# Side-chain requirements of a minibinder against RPM1

The site on the Salvia disease resistance protein RPM1 posed a mixed chemical problem. A binder had to satisfy the backbone hydrogen bonds of an exposed strand, cover the aromatic and aliphatic side chains around it, and accommodate neighbouring loops bearing both positive and negative charges.

The target sequence was: MVGEAEWTPDEGMFARLKYLQIKYYDLIEWDAHSSHFPVLESLVVIGLSKLCEIPSGIGEIPTLRYIYLKYCSLPAAISAVRIIEEQEEYGNEELRVEVEFWEQKESEMFREMMKEEGLTTNNFHLIT

The starting minibinder, 64 residues long, was: QRYFEPAGATPISEAEMERLLAENDLDYRLGIPQAYRRRSDGKYRAVFFNPRGRMELVAELLPQ

A model of the two together, with the target as the first chain:
């Protein structure tokens, strides 16, 4: 059910969408697979401060080229960069991630977390 | 409360919105819709607001 702390999209609900923006402040768990967004090209997620991980199935959407995380949690942002690196290992170098935080302090912590995890992809951009 | 894009967007009629939602397989399970046409690129978007879950969802609708 939409509006809960856990969200599993309904099958077929987004069958034709190429662009989706989600603002969902209370979301804690997002259960998504590539079949939920079969033709999606751009995803914008805003304010997912309680979510700790972007579902890896999002990275498996064959048409997806762009993810923008605005004001999301640090773990969620890091997980999005991991998705990029996983896709690069499978030969997909067309997926890009942009990340923006509310405060400069969060941007600094994100850079430290990237360094600590050895995440080195060039397919991501931190907006400051 | 309804979500509406700032200046630079043109609201569309309820009838046109319902047609565009149906053509894009979207329905009211997402929340209360309001659709508009963005003047910068002419693309149609629908905003769904679900106050119970404090969720807003914006979907780009396929052109006619």
């Amino acid at each position: 059910m939409v509006g809960e702390a856990e969200w599993t999209p309904d099958e077929g609900m987004f069958a034709r969408l190429k662009y989706l923006q989600i603002k969902y402040y209370d979301l804690i768990e997002w259960d998504a697979h590539s079949s939920h967004f079969p033709v999606l090209e751009s995803l914008v997620v805003i304010g997912l401060s309680k979510l700790c991980e972007i579902p890896s199935g999002i990275g498996e959407i064959p048409t997806l080229r762009y993810i923008y995380l605005k004001y999301c949690s640090l773990p969620a942002a890091i997980s999005a960069v991991r998705i990029i690196e996983e896709q690069e290992e499978y030969g997909n170098e067309e997926l890009r991630v942009e990340v923006e935080f509310w405060e400069q302090k969060e941007s600094e912590m994100f850079r430290e977390m990237m360094k600590e995890e050895g995440l080195t992809t060039n397919n991501f951009h931190l907006i400051t | 409360q309804r979500y509406f894009e700032p200046a630079g967007a043109t609201p569309i009629s309820e009838a046109e919105m319902e047609r565009l939602l149906a053509e894009n397989d979207l329905d009211y399970r997402l929340g209360i819709p309001q659709a508009y046409r963005r003047r910068s690129d002419g693309k149609y978007r629908a905003v769904f607001f679900n106050p119970r879950g404090r969720m807003e969802l914006v979907a780009e609708l396929l052109p006619q």

All structures and binding outcomes described here were computed, and none was tested experimentally.

In the starting model, the binder's fourth strand ran alongside the target strand, with binder E56, V58 and E60 forming backbone hydrogen bonds to target K23, Q21 and Y19, respectively. Each variant was made by mutating the best binder so far, called the reference, and was compared with it.

## 1. E56R and L62F

The model indicated that E56R with L62F weakened the interface. Binder E56 had formed a salt bridge with target K23, while binder L62, in the loop after strand 4, had rested against target R16 and K18. The variant could not be placed reliably and was set aside. Repulsion between the new arginine and target K23 was a plausible cause, although the phenylalanine may also have contributed.

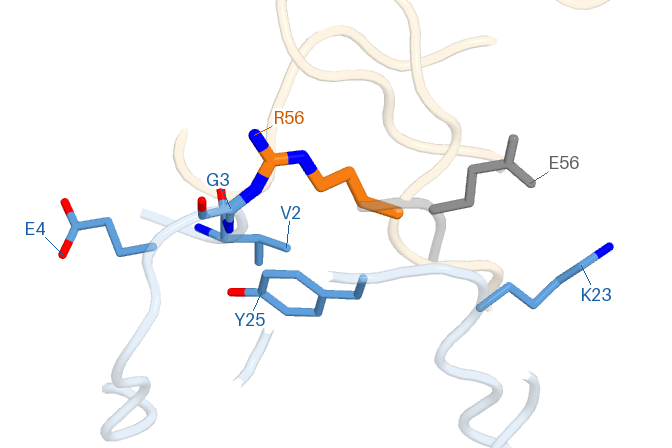
E56R is shown near target E4, K23 and Y25, with the old side chain in gray, the new one in orange and target residues in blue. These views use one predicted model apiece and draw its polar contacts as dashes; a bond that most other predictions lack is treated as absent in the text.

## 2. M55Y

Owing to M55Y, the complex was predicted to weaken. Binder M55, on strand 4, had lain against target Y24, whereas the tyrosine variant had no well-defined binding position. A rigid ring may have fitted poorly where a flexible chain could adapt, and methionine was retained.

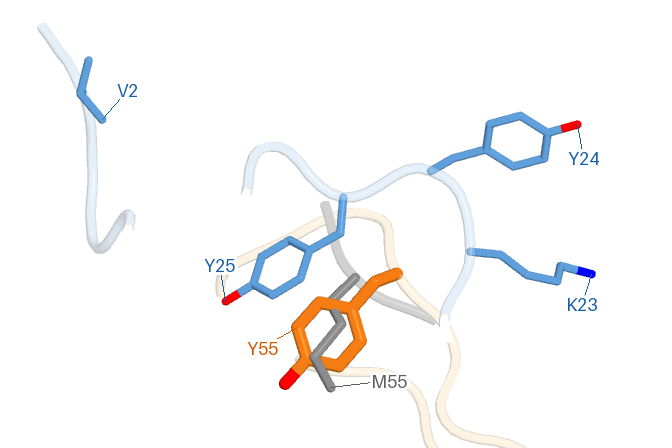
M55Y is shown with target V2, K23, Y24 and Y25.

## 3. D25G

Against this target, the D25G variant was computed to be about as good a binder as the reference. Binder D25, in a loop, lost its salt bridge with target R16, and glycine only grazed target M13. That ion pair therefore appeared dispensable, but the mutation was not carried forward.

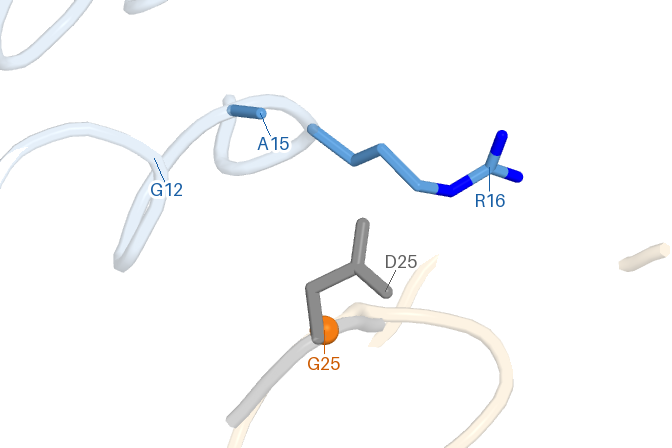
D25G is shown with target G12, A15 and R16.

## 4. R52L and L62E

The R52L and L62E variant was expected to bind about as well as the reference. Binder loop residue R52 had lacked a stable partner, and leucine merely brushed target G3. Binder E62 gave up contact with target R16 but added a salt bridge to target K18. Binder N50, M55 and L57 also gained contacts with target V2, W7 and I22, respectively. The additions brought no net advantage, and neither mutation was kept.

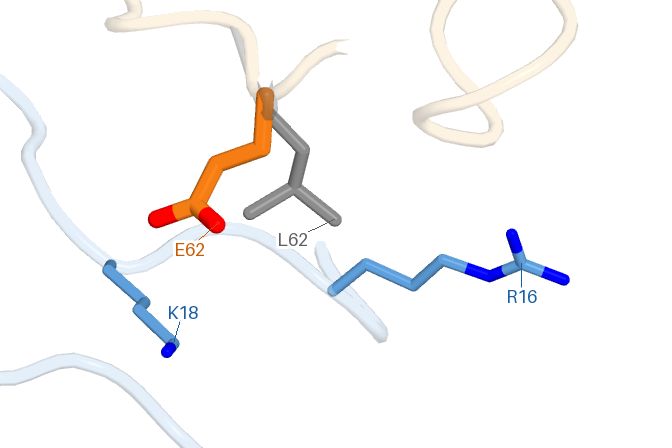
L62E is shown beside target R16 and K18.

## 5. N24F and E56Q

The N24F and E56Q variant was predicted to bind worse. Binder N24, in helix 1, had made no consistent target contact, and the variant's placement was too uncertain to assign new ones. Glutamine removed the charge that had paired with target K23. Both variants lacking binder E56 had thus fared worse, suggesting a role for the acid, although neither isolated it. The reference stood.

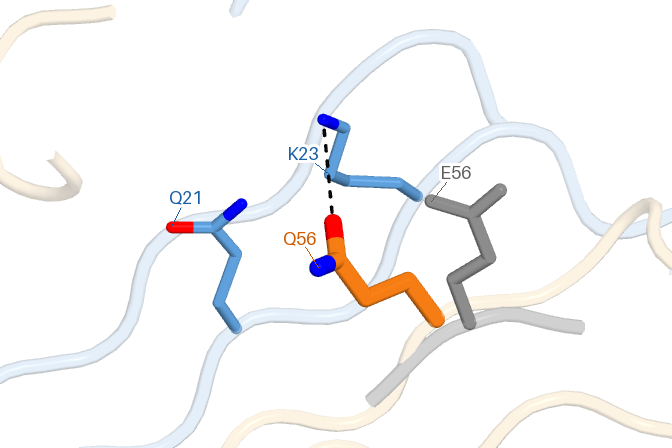
E56Q is shown with target Q21 and K23.

## 6. R29K

With R29K engineered into it, the binder was modelled as an essentially unchanged partner. Binder R29, in a loop, had touched target M13 and formed a salt bridge with target D10. Lysine maintained neither contact, but a salt bridge appeared between binder R52 and target E4 and may have compensated. Arginine was retained.

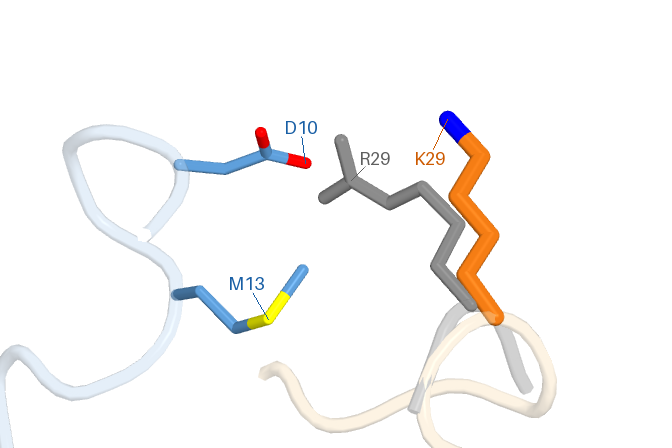
R29K is shown with target D10 and M13.

## 7. L62I

According to the model, L62I strengthened the interface. Leucine had contacted target R16 and K18, whereas isoleucine lay against K18 alone. Branching nearer the backbone may have suited the aliphatic stem of that lysine, but the contacts themselves did not explain the gain. This variant became the reference.

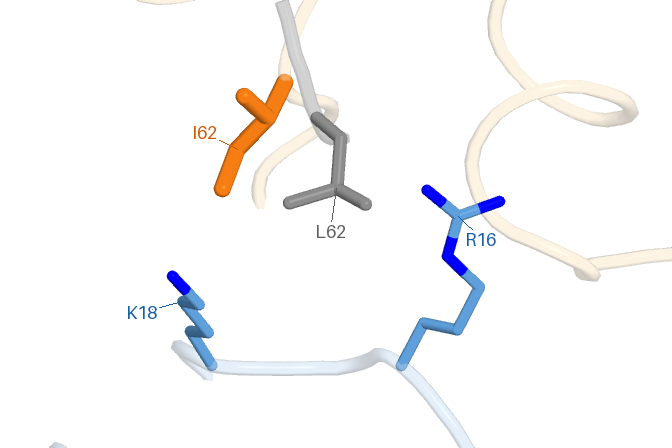
L62I is shown beside target R16 and K18.

## 8. R29W

As a result of R29W, the complex was predicted to weaken greatly. In the new reference, binder R29 rested on target M13; with tryptophan, no dependable arrangement emerged. A bulky, neutral ring may have been ill suited to the acidic loop containing target D10 and E11. The mutation was rejected.

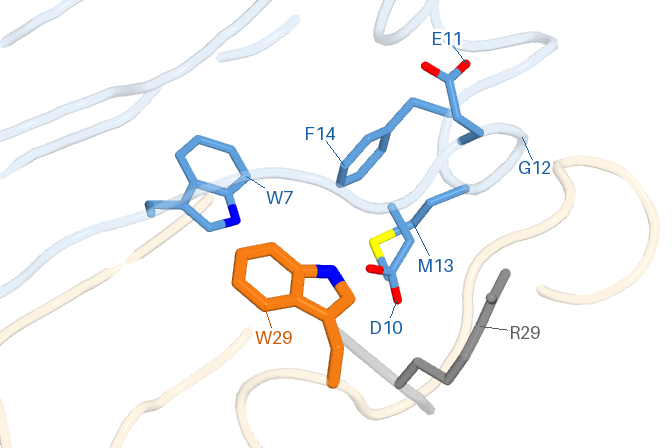
R29W is shown with target W7 and the stretch from D10 to F14.

## 9. M55V

Toward the target, the M55V variant was a far worse predicted binder than the reference. Methionine had contacted target Y24, but the valine variant could not be positioned with confidence and was dropped. Although valine generally suits strands, it has little reach. Together with M55Y, this suggested that binder position 55 needed both length and flexibility.

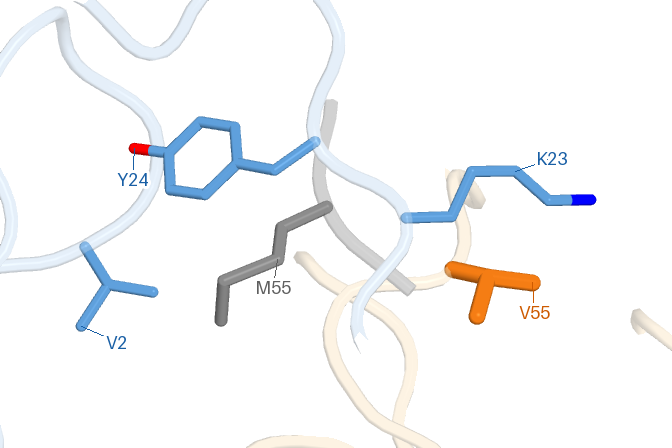
M55V is shown with target V2, K23 and Y24, with the variant laid onto the earlier design's pose.

## 10. A59F

The A59F variant was expected to bind less avidly than the reference. On binder strand 4, alanine had touched target L17, and phenylalanine reached target F14 as well. However, the binder shifted: its D25 lost both packing and a salt bridge with target R16, and its M55 left target Y24. The ring apparently made room for itself at the expense of other contacts, so alanine stayed.

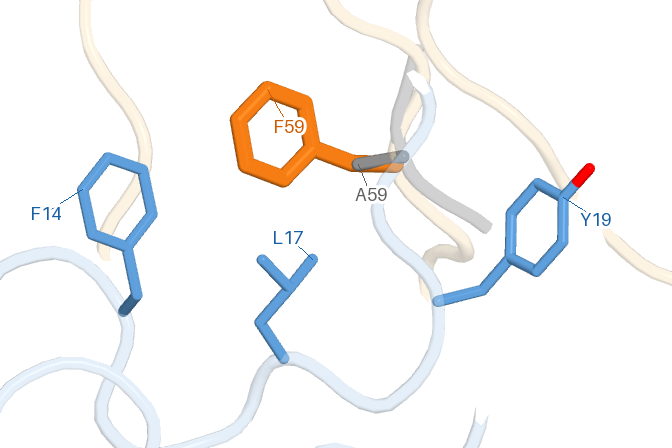
A59F is shown with target F14, L17 and Y19.

## 11. R29M and A59S

The R29M and A59S variant bound far worse in the model. Binder R29 and A59 had contacted target M13 and L17, respectively, and no trustworthy geometry was obtained for their replacements. Methionine removed a positive charge near an acidic loop, while serine introduced a hydroxyl where alanine had met a leucine. Either could have been responsible, and both were discarded.

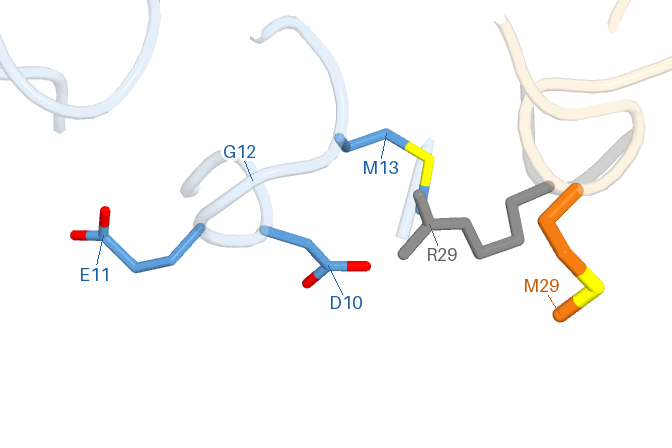
R29M is shown with target D10, E11, G12 and M13.

## 12. P6L and E60Q

When P6L and E60Q were introduced, the binder was predicted to remain a comparable partner. Binder loop position 6 had no persistent contact with either side chain. Binder Q60 preserved both the backbone hydrogen bonding and the packing with target Y19, suggesting that negative charge was unnecessary there. The reference was unchanged.

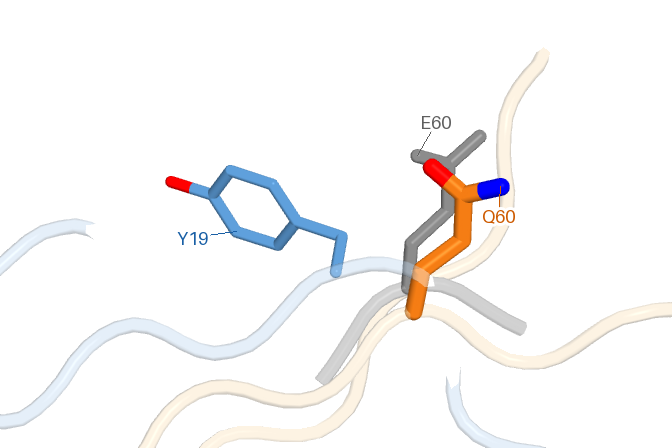
E60Q is shown beside target Y19.

## 13. R29V

The model indicated that R29V severely weakened the interface. Arginine had lain against target M13, whereas the valine variant found no reliable orientation and was rejected. Small and large hydrophobic residues had now both fared poorly, yet lysine had been tolerated in the starting design without a stable contact. A long, positively charged side chain therefore seemed more important than any particular packing.

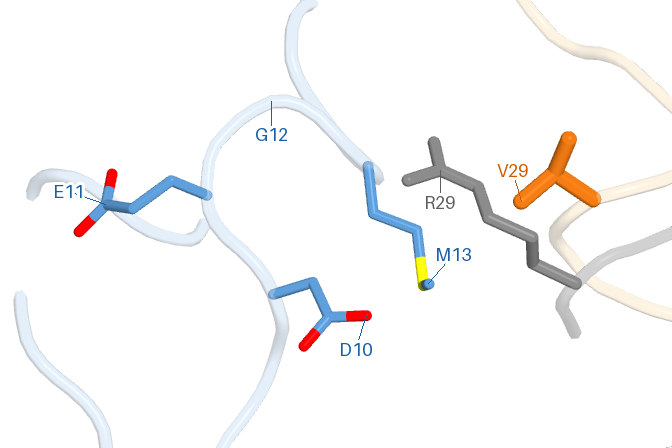
R29V is shown with target D10, E11, G12 and M13.

## 14. G53R

Owing to G53R, the complex was predicted to strengthen greatly. Glycine, in the binder loop preceding strand 4, had made no lasting contact. Arginine lay against target E4, W7 and Y24, formed a salt bridge with E4, and hydrogen-bonded to Y24 and the backbone of target E6. Its long stem and charged, hydrogen-donating tip plausibly suited this aromatic and acidic patch.

Binder R52 also gained backbone pairing with target E4, and binder R54 a hydrogen bond to the backbone of target M1. Although binder E56 lost its salt bridge with target K23, this variant, carrying G53R and L62I, became the reference.

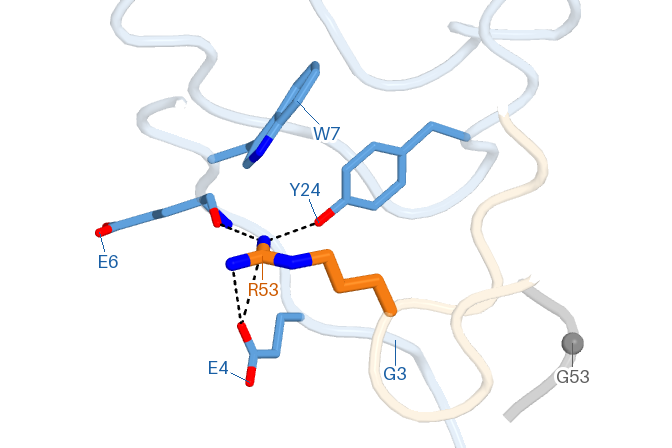
G53R is shown with target G3, E4, E6, W7 and Y24, with the old binder laid onto the new pose.

## 15. E60W

For this target, the E60W variant was computed to be a far worse binder than the reference. Tryptophan kept the backbone pairing and packing with target Y19 and also reached target Q21. However, binder R45 lost contact with target Y19, and binder I62 moved from target K18 to Y19. The large ring probably crowded its neighbours in a way that glutamine had not. Glutamate was retained.

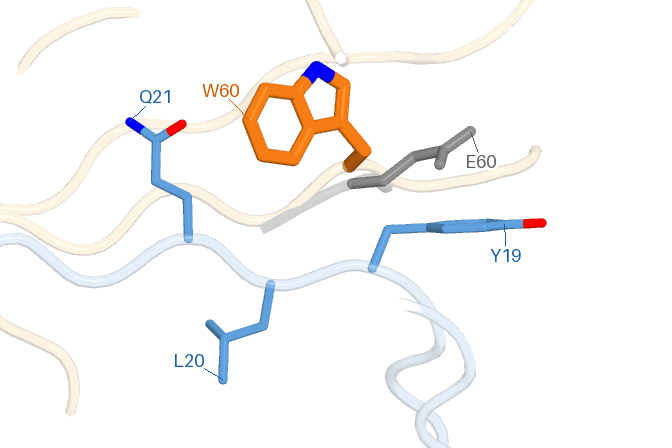
E60W is shown with target Y19, L20 and Q21.

## 16. D25E and R45F

The D25E and R45F variant was expected to bind far more avidly than the reference. Both positions kept their partners: binder E25 lay against target R16, and binder F45, on strand 3, against target Y19. Elsewhere, binder R2 gained packing with target Y68 and E98 and a salt bridge to the latter, while binder A59 lost contact with target L17.

Phenylalanine may have offered the tyrosine a better nonpolar surface, and glutamate may have reached the arginine more easily, but their contributions could not be separated. Both were carried forward.

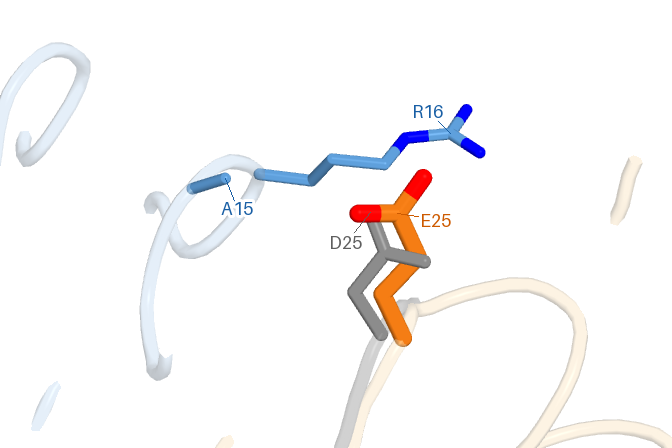
D25E is shown with target A15 and R16.

## 17. P51F and R54N

The P51F and R54N variant was predicted to bind about as well as the reference. Binder loop residue P51 had grazed target M1, and phenylalanine found no regular partner. Binder R54, on strand 4, had covered target M1 to G3, hydrogen-bonded to the M1 backbone and formed a salt bridge with target D26. Asparagine only skimmed target G3, K23, Y24 and D26. The contacts did not explain why these losses cost so little, and neither mutation was adopted.

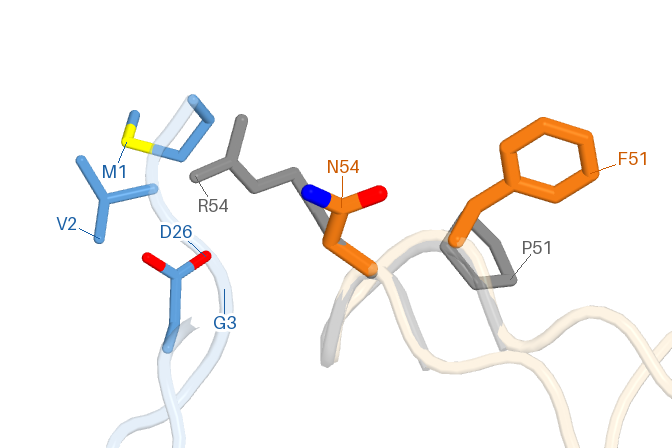
R54N and P51F are shown with target M1, V2, G3 and D26.

## The resulting design and the preferences of the site

The best design combined D25E, R45F, G53R and L62I and was predicted to bind far better than the start, with a confidently modelled interface.

Its sequence was: QRYFEPAGATPISEAEMERLLAENELDYRLGIPQAYRRRSDGKYFAVFFNPRRRMELVAELIPQ

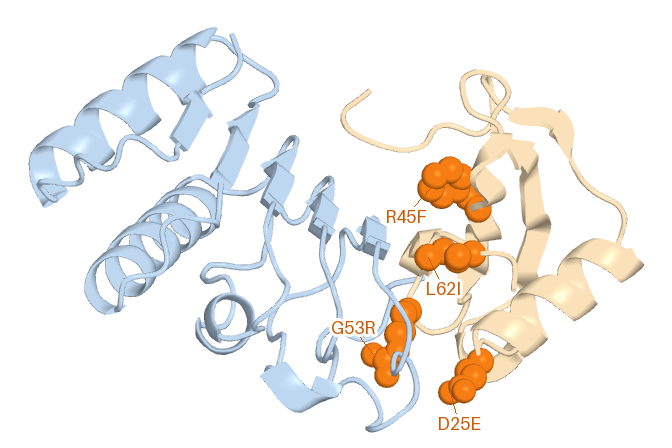
The final complex is shown with the target in pale blue, the binder in pale orange and side chains differing from the start as orange spheres.

The predictions favoured a binder that paired its backbone with the target strand through positions 56, 58 and 60 and surrounded that pairing with nonpolar contacts. Binder L57 met target W7, F14, L20 and I22, binder L30 covered target M13 and F14, and binder R2 and Y3 extended across the sheet toward target Y68.

The largest predicted gain from a single mutation came from arginine at binder position 53, facing target E4, W7 and Y24. The models also favoured a flexible methionine at binder position 55, a long cationic residue at 29, alanine at 59, isoleucine at 62 and, as a pair, phenylalanine at 45 with glutamate at 25. Position 60 accepted glutamate or glutamine, while the case for glutamate at 56 rested only on double mutants. The predictions argued against hydrophobic replacements at binder position 29, tyrosine or valine at 55, and large rings at 59 or 60, where added local contact came with losses elsewhere in the interface.